# Fitting an antibody to a charged patch on a sugar transporter subunit

Lysines and carboxylates are comfortable in water, so a binder that covers them must compensate for the water it displaces. That is the problem at this site on subunit IIA of the PTS galactosamine/N-acetylgalactosamine transporter from Anaerosalibacter massiliensis, where charged and greasy side chains lie together. All structures and binding effects here are computed, not measured.

Target: MIKLIGIIIVGHGEFAKGLISSVDVIAGEQKYLQGVEFRLDHSTEDLENNIKKKIETMKECSGLLFLTDIVGGTPFKTCVLLSQDIKNSKVLSGVNLSILLEAIMQKNTKDIEALKENIIKIGKEGIVSFDLKEMK

Starting antibody Fv: VH: EVQLVESGGGLVQPGGSLRLSCAASGFTISDYAMHWVRQAPGKGLEWVASIDIGYGDTYYADSVKGRFTISADTSKNTAYLQMNSLRAEDTAVYYCARSPPSKILPSYFAYWGQGTLVTVSS VL: DIQMTQSPSSLSASVGDRVTITCRASQSITFFLAWYQQKPGKAPKLLIYSADNLESGVPSRFSGSRSGTDFTLTISSLQPEDFATYYCQQYSRGIFTFGQGTKVEIK

The two are predicted to dock like this:
Amino acid sequence: MIKLIGIIIVGHGEFAKGLISSVDVIAGEQKYLQGVEFRLDHSTEDLENNIKKKIETMKECSGLLFLTDIVGGTPFKTCVLLSQDIKNSKVLSGVNLSILLEAIMQKNTKDIEALKENIIKIGKEGIVSFDLKEMK
Amino acid sequence: EVQLVESGGGLVQPGGSLRLSCAASGFTISDYAMHWVRQAPGKGLEWVASIDIGYGDTYYADSVKGRFTISADTSKNTAYLQMNSLRAEDTAVYYCARSPPSKILPSYFAYWGQGTLVTVSS
Amino acid sequence: DIQMTQSPSSLSASVGDRVTITCRASQSITFFLAWYQQKPGKAPKLLIYSADNLESGVPSRFSGSRSGTDFTLTISSLQPEDFATYYCQQYSRGIFTFGQGTKVEIK
């Protein structure tokens, strides 16, 4: 029914809250954007159950995009496991604000593979270094 | 009201064929996954086949792969199970079932028909 | 292939008893597990989905829980209409596997 990719951010501590807070300031409150926190007192099963609750709010989406903090971490591995059972889903790690903002701007699509490829590109391009002494 | 009505069961000889129908009402099958589940007399439940009509994907239990084909006709709001090369162990009540209304989440069997009996005996 | 081992195969209980039925998955299915009730001559009826979500219209005496790959259906106070056979079912990875069933009988 809905031609919109749902976005779930999963990371250690307040990674997800911090990114969503930045989106709220820059672009306002977004539908089908949810965060899940992995805290020191959580087991892997606690994390799975907390992600389950957010997945349940997105049943009518055209797909799911999982955005995670660090490759190989528990949030990343858990999302990879769950994605096996979710049609039209992708999992990213190393997510920054540029990736998230671009995903929000392009989430009205059914083509999650193209969305994934584009937001990775934008996220990498947004990581720059600038030094006035090296200007030409 | 959601209803699923199976038909097409009966007595057939080993090696024979039957086609089961599952007529759906109260919903549009193209929005759902449809399933066949069987139960041999006095035995437990065994999943047979599934079709995700929106994506066109079909799935089969190993015990029926190559012999059974699940399909759907959305204009008739009906799912089908074509059963070929039938064996005595295919004797069962065959139930039709429907998924919950999600296109991306995996299916469980939210609604069930009343079943149709298939007997494979010489 | 994911196998579901359900226990016990049968039990006898009295009205008012607390009844516990377990299923173990042979590998991780996370929370993709459902429970069904079947009375003789009738189609199965969904009770629980996603391990612990109660289906609409199912009495609150039914509950589900999970610990790793071990799943439990609990009936807190057995009623006369609860004498039936119960099945767990995994629905992970596009194929479906039922447990062998548990028959709950009047003691």

Numbering runs sequentially along each chain. Antibody residues are labelled heavy or light, and unlabelled residues are the target's.

## Heavy D52G and light F31I

Heavy Asp52 forms a salt bridge with Lys87, while light Phe31 rests against Lys52 and Leu82. Scoring this candidate suggests far poorer binding than the start. No reliable pose emerges, and either the lost charge or the lost ring could be responsible.

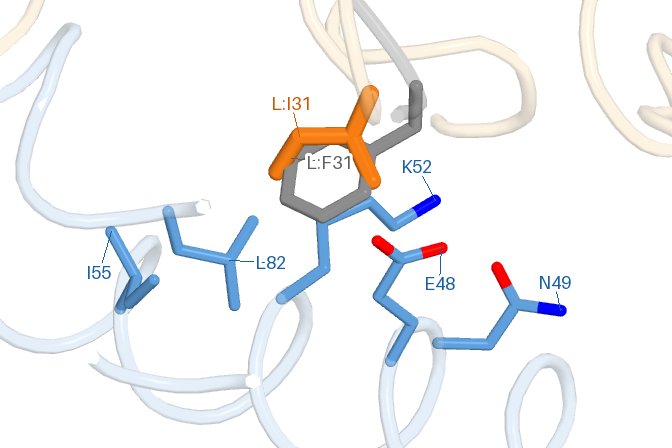
Light F31I near Lys52 and Leu82, with the old side chain gray, the new one orange and target residues blue. Dashes in these pictures mark polar contacts in a single prediction; a bond that most other predictions lack is treated as absent in the text.

## Heavy I53L and Y55D

In CDR-H2, heavy Ile53 makes no lasting contact and heavy Tyr55 leans on Lys87. The mutant should bind more avidly than the start, and becomes the best design so far. Heavy Leu53 also stays clear of the target, but heavy Asp55 forms a salt bridge with Lys87, the likelier source of the gain.

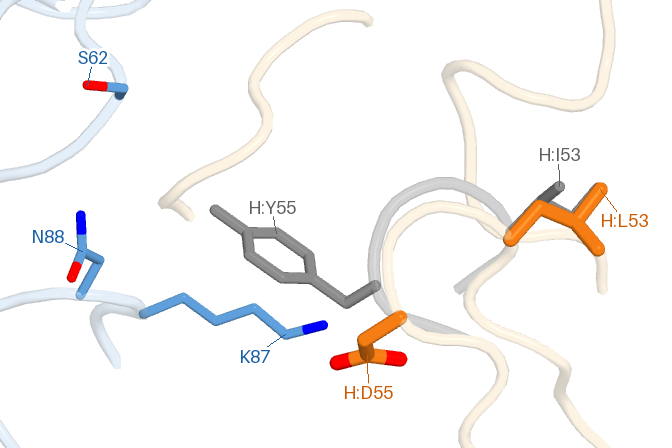
Heavy Y55D and I53L near Ser62, Lys87 and Asn88.

## Heavy L105I and light F31L

Heavy Leu105 in CDR-H3 touches Ile55, and light Phe31 covers Lys52 and Leu82. With both mutations in place, predicted binding falls sharply and the pose becomes uncertain. Both replacements are hydrophobic, so shape may matter.

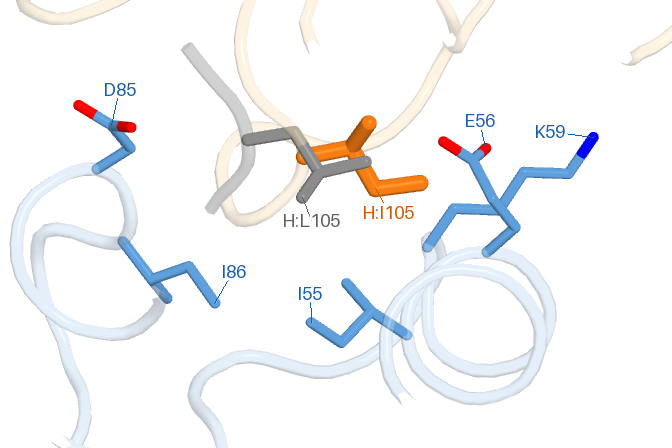
Heavy L105I near Ile55 and Lys59.

## Heavy I104T and light S92H

Heavy Ile104 lies against Ser62, Gly63 and Leu64, its backbone bonded to that of Lys87. Light Ser92 hydrogen-bonds to Asp85. Incorporating these mutations is expected to reduce affinity greatly. The complex cannot be modelled reliably; threonine may be too polar, or histidine too bulky.

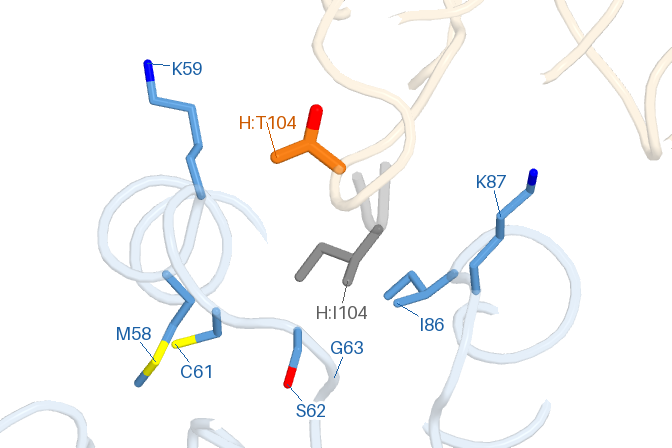
Heavy I104T near Ser62, Gly63 and Lys87, with the variant laid onto the earlier design's pose.

## Light F32G and D52E

Light Phe32 rests on Asp85, and light Asp52 pairs with Lys52. Scoring suggests much poorer binding, without a dependable pose. Glutamate keeps the charge, which makes the deleted ring the stronger suspect.

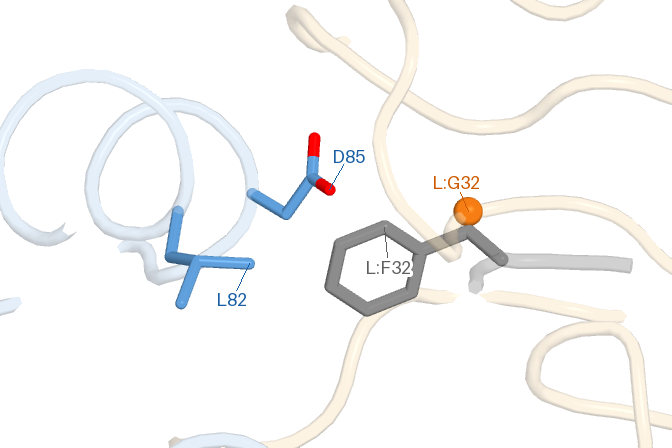
Light F32G near Leu82 and Asp85.

## Heavy I104V and light F32A

This candidate trims heavy Ile104, beside Gly63 and Leu64, and light Phe32, over Asp85. It should bind far less avidly than the best design so far. Its placement is unresolved, perhaps because smaller side chains leave gaps.

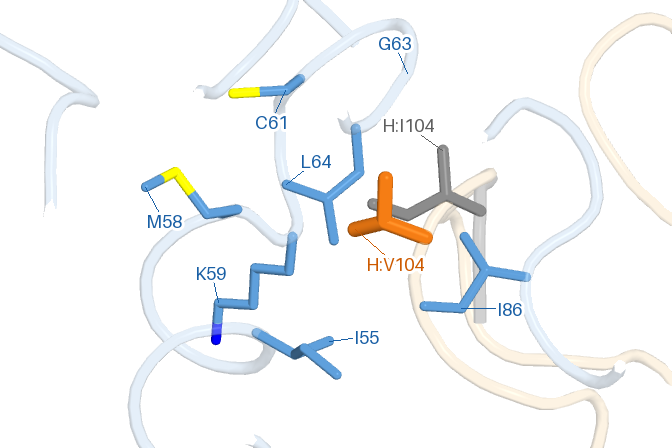
Heavy I104V near Gly63, Leu64 and Ile86.

## Light T30S and R93K

Light Thr30 touches Glu48, Leu81 and Leu82, while light Arg93 makes a backbone hydrogen bond to Asp85. With these mutations, predicted binding stays about level, and neither is kept. Serine only grazes Glu48 and Leu82, and lysine preserves the backbone bond, so both conservative swaps seem tolerable.

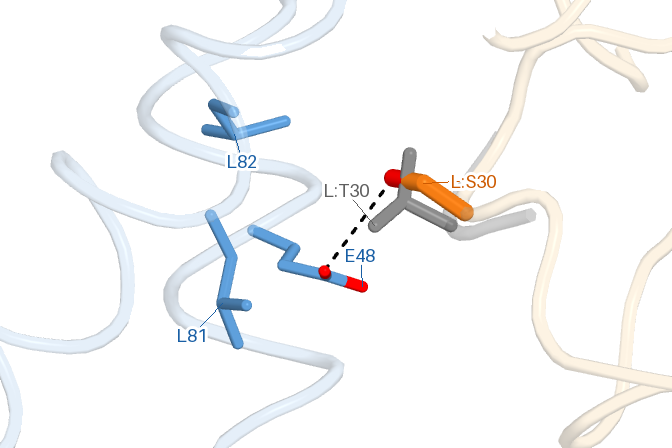
Light T30S near Glu48, Leu81 and Leu82.

## Heavy D55Y and light R93S

Heavy Asp55 pairs with Lys87, and light Arg93 has its backbone bond to Asp85. Incorporating both mutations is predicted to reduce affinity. That bond survives, but tyrosine trades the salt bridge for packing, supporting the idea that Lys87 prefers an acid here.

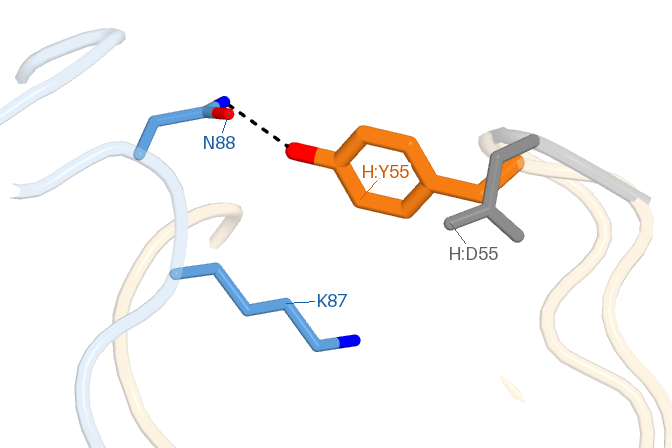
Heavy D55Y near Lys87 and Asn88.

## Heavy L105W and P106Y

Heavy Leu105 meets Ile55, and heavy Pro106 meets Asp85. Scoring suggests far poorer binding. No convincing pose appears, possibly because two large rings crowd the interface or reshape the loop.

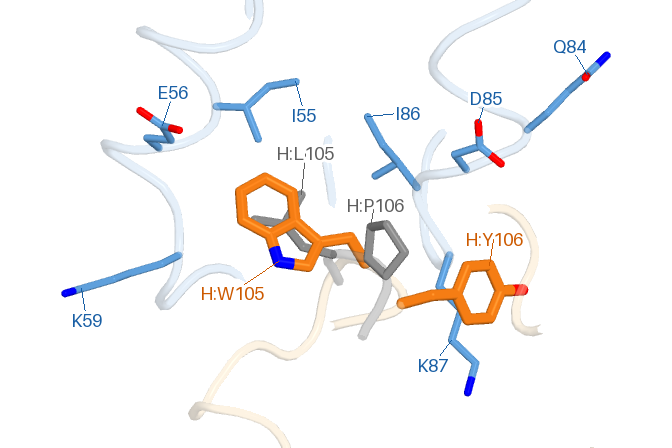
Heavy L105W and P106Y near Ile55, Lys59 and Asp85.

## Light F31Q and S92R

Light Phe31 spans Lys52 and Leu82, and light Ser92 hydrogen-bonds to Asp85. This candidate should bind less avidly than the best design so far. Arginine gains a salt bridge with Asp85, but glutamine loses Leu82, and light Thr30 leaves Glu48 and Leu81. The lost packing seems to outweigh the new charge pair.

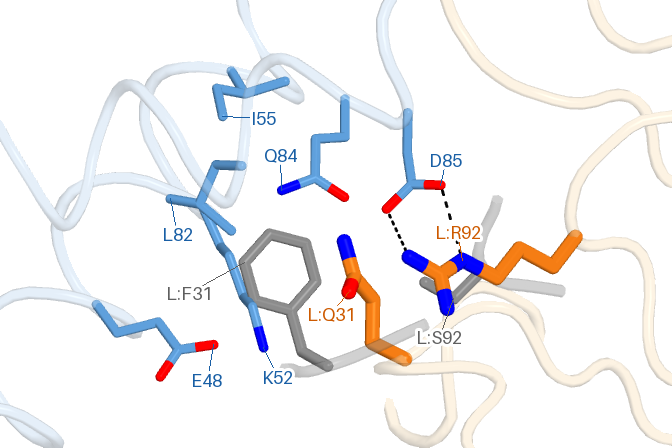
Light F31Q and S92R near Lys52, Leu82 and Asp85.

## Heavy P100G and light Y91F

Neither heavy Pro100 nor light Tyr91, both in CDR3 loops, steadily touches the target. With these mutations, predicted binding rises sharply, and both carry forward. Light Phe91 now rests on Asp85 and heavy Ile104 reaches Ile86, although heavy Pro106 and light Ser92 release Asp85. Glycine makes no lasting contact, but its flexibility or the removed hydroxyl may let the loops settle better.

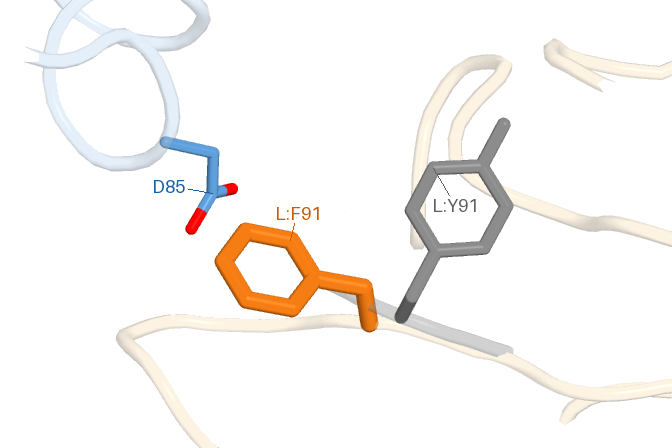
Light Y91F beside Asp85.

## Heavy K103I and light N53F

Heavy Lys103 touches Met1, and light Asn53 hydrogen-bonds to Glu56. Incorporating these mutations is expected to boost affinity, and both are kept. Isoleucine retains Met1, while phenylalanine spreads across Lys52, Lys53 and Glu56, probably benefiting from their hydrocarbon stems. Light Tyr49 now supplies a hydrogen bond to Glu56, and heavy Ser102 bonds to the Lys59 backbone.

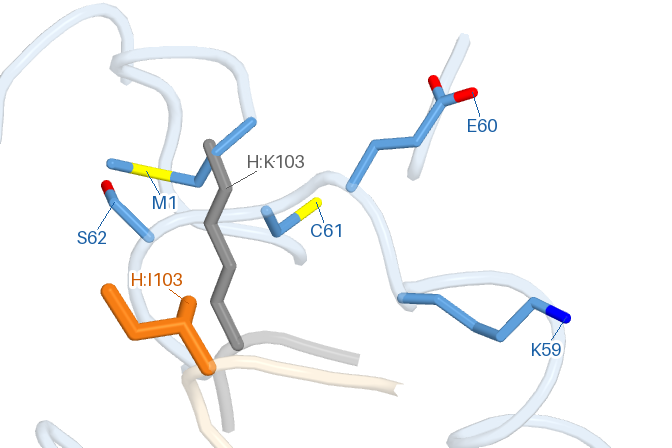
Heavy K103I near Met1, Lys59 and Ser62.

## Heavy I103F and light F31M

Heavy Ile103 touches Met1, and light Phe31 now contacts Glu48, Lys52 and Leu82. Scoring suggests much poorer binding. The new heavy-chain ring adds Ser62 and Lys87, but methionine abandons Glu48 and Leu82, and light Ser50 loses Lys52. Disturbed light-chain packing is a plausible cause.

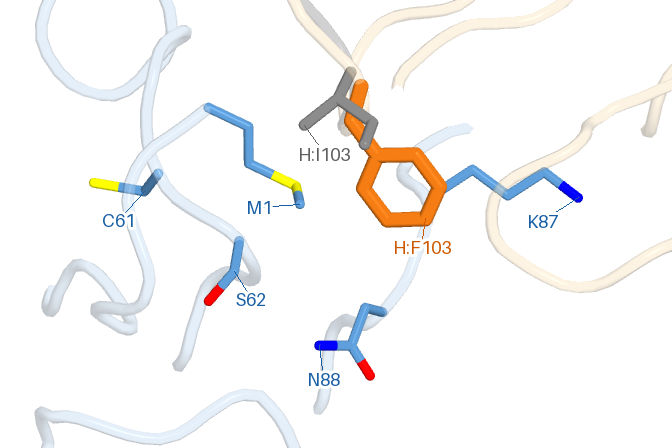
Heavy I103F near Met1, Ser62 and Lys87.

## Heavy I103R and light F31D

Here heavy Ile103, on Met1, and light Phe31, on Glu48, Lys52 and Leu82, both become charged. The candidate should bind far less avidly than the best design so far. Arginine keeps Met1 and bonds backbone to backbone with Lys59, but heavy Leu105 leaves Ile55. Aspartate makes only a backbone hydrogen bond to Lys52, probably a poor exchange for the ring's packing.

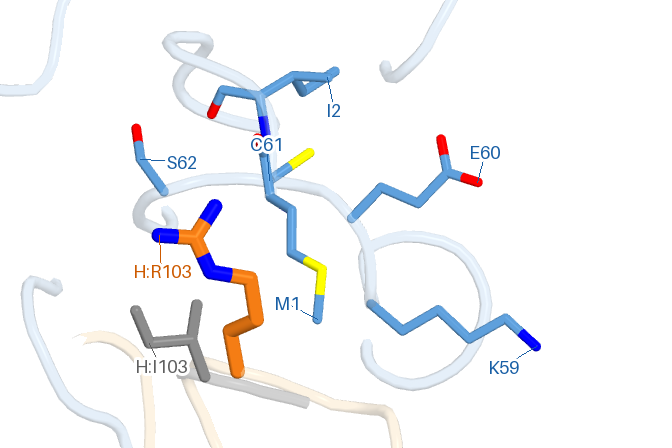
Heavy I103R near Met1, Lys59 and Glu60.

## Heavy P106F and light R93G

By now, heavy Pro106 touches Lys87, while light Arg93 hydrogen-bonds to Gln84 and forms a salt bridge with Asp85. With both replaced, predicted binding falls steeply. Phenylalanine still touches Lys87, but glycine keeps only the backbone bond to Asp85, and heavy Ile104 loses its backbone bond to Lys87. Either loss could matter.

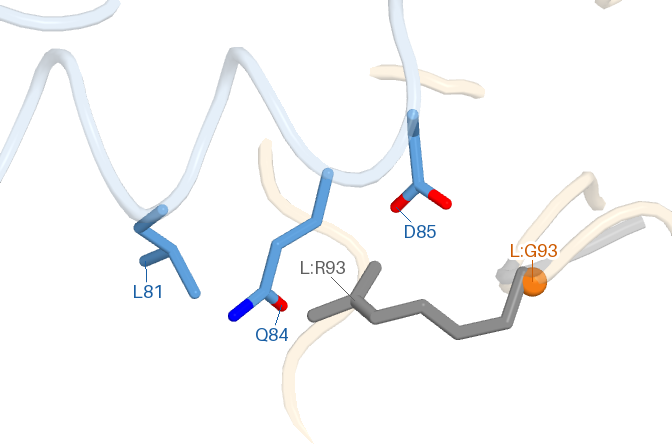
Light R93G near Leu81, Gln84 and Asp85.

## Light F31I and F53H

Both rings contact Lys52, with light Phe31 also covering Glu48 and Leu82, and light Phe53 covering Lys53 and Glu56. Incorporating these mutations is predicted to reduce affinity greatly. Isoleucine loses Glu48 and histidine merely brushes Glu56, suggesting that this helix rewards broad nonpolar faces.

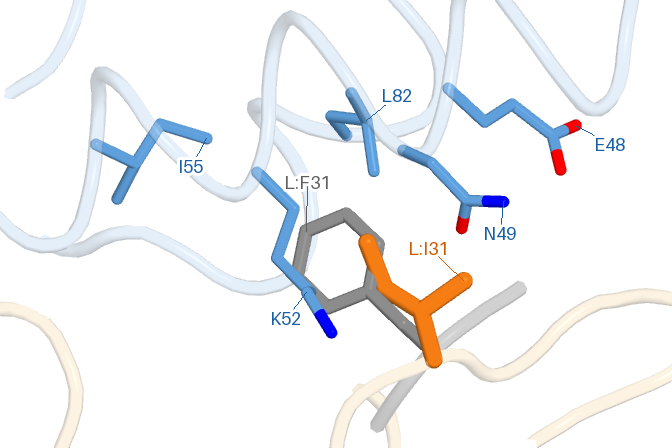
Light F31I near Glu48, Lys52 and Leu82.

## What the predictions favor

The best design overall carries heavy I53L, Y55D, P100G and K103I with light N53F and Y91F. It has a confidently modelled interface and is predicted to bind far better than the start.

Its sequence: VH: EVQLVESGGGLVQPGGSLRLSCAASGFTISDYAMHWVRQAPGKGLEWVASIDLGDGDTYYADSVKGRFTISADTSKNTAYLQMNSLRAEDTAVYYCARSGPSIILPSYFAYWGQGTLVTVSS VL: DIQMTQSPSSLSASVGDRVTITCRASQSITFFLAWYQQKPGKAPKLLIYSADFLESGVPSRFSGSRSGTDFTLTISSLQPEDFATYYCQQFSRGIFTFGQGTKVEIK

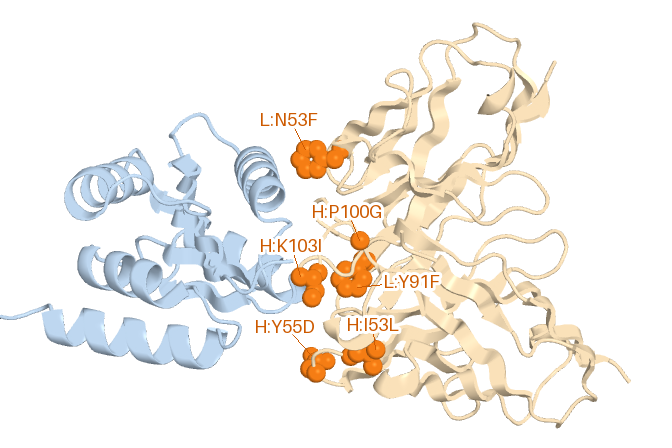
The whole complex, with the target pale blue, the antibody pale orange and side chains changed from the start as orange spheres.

Mutations always came in pairs, so individual preferences are inferences. The predictions favor acids at heavy 52 and 55 for Lys87, aspartate at light 52 for Lys52, and arginines at light 66 and 93 for Glu48 and Asp85. In CDR-H3, they favor glycine at 100, isoleucine at 103 by Met1 and at 104 by Leu64, leucine at 105 by Ile55, and proline at 106.

They also favor phenylalanines at light 31 and 53 around Lys52, and at light 32 and 91 over Asp85. Avoid replacing light Phe31, shrinking light Phe32 or heavy Ile104, or putting rings at heavy 105 and 106: every candidate that does so is predicted to bind worse, even when it adds a salt bridge.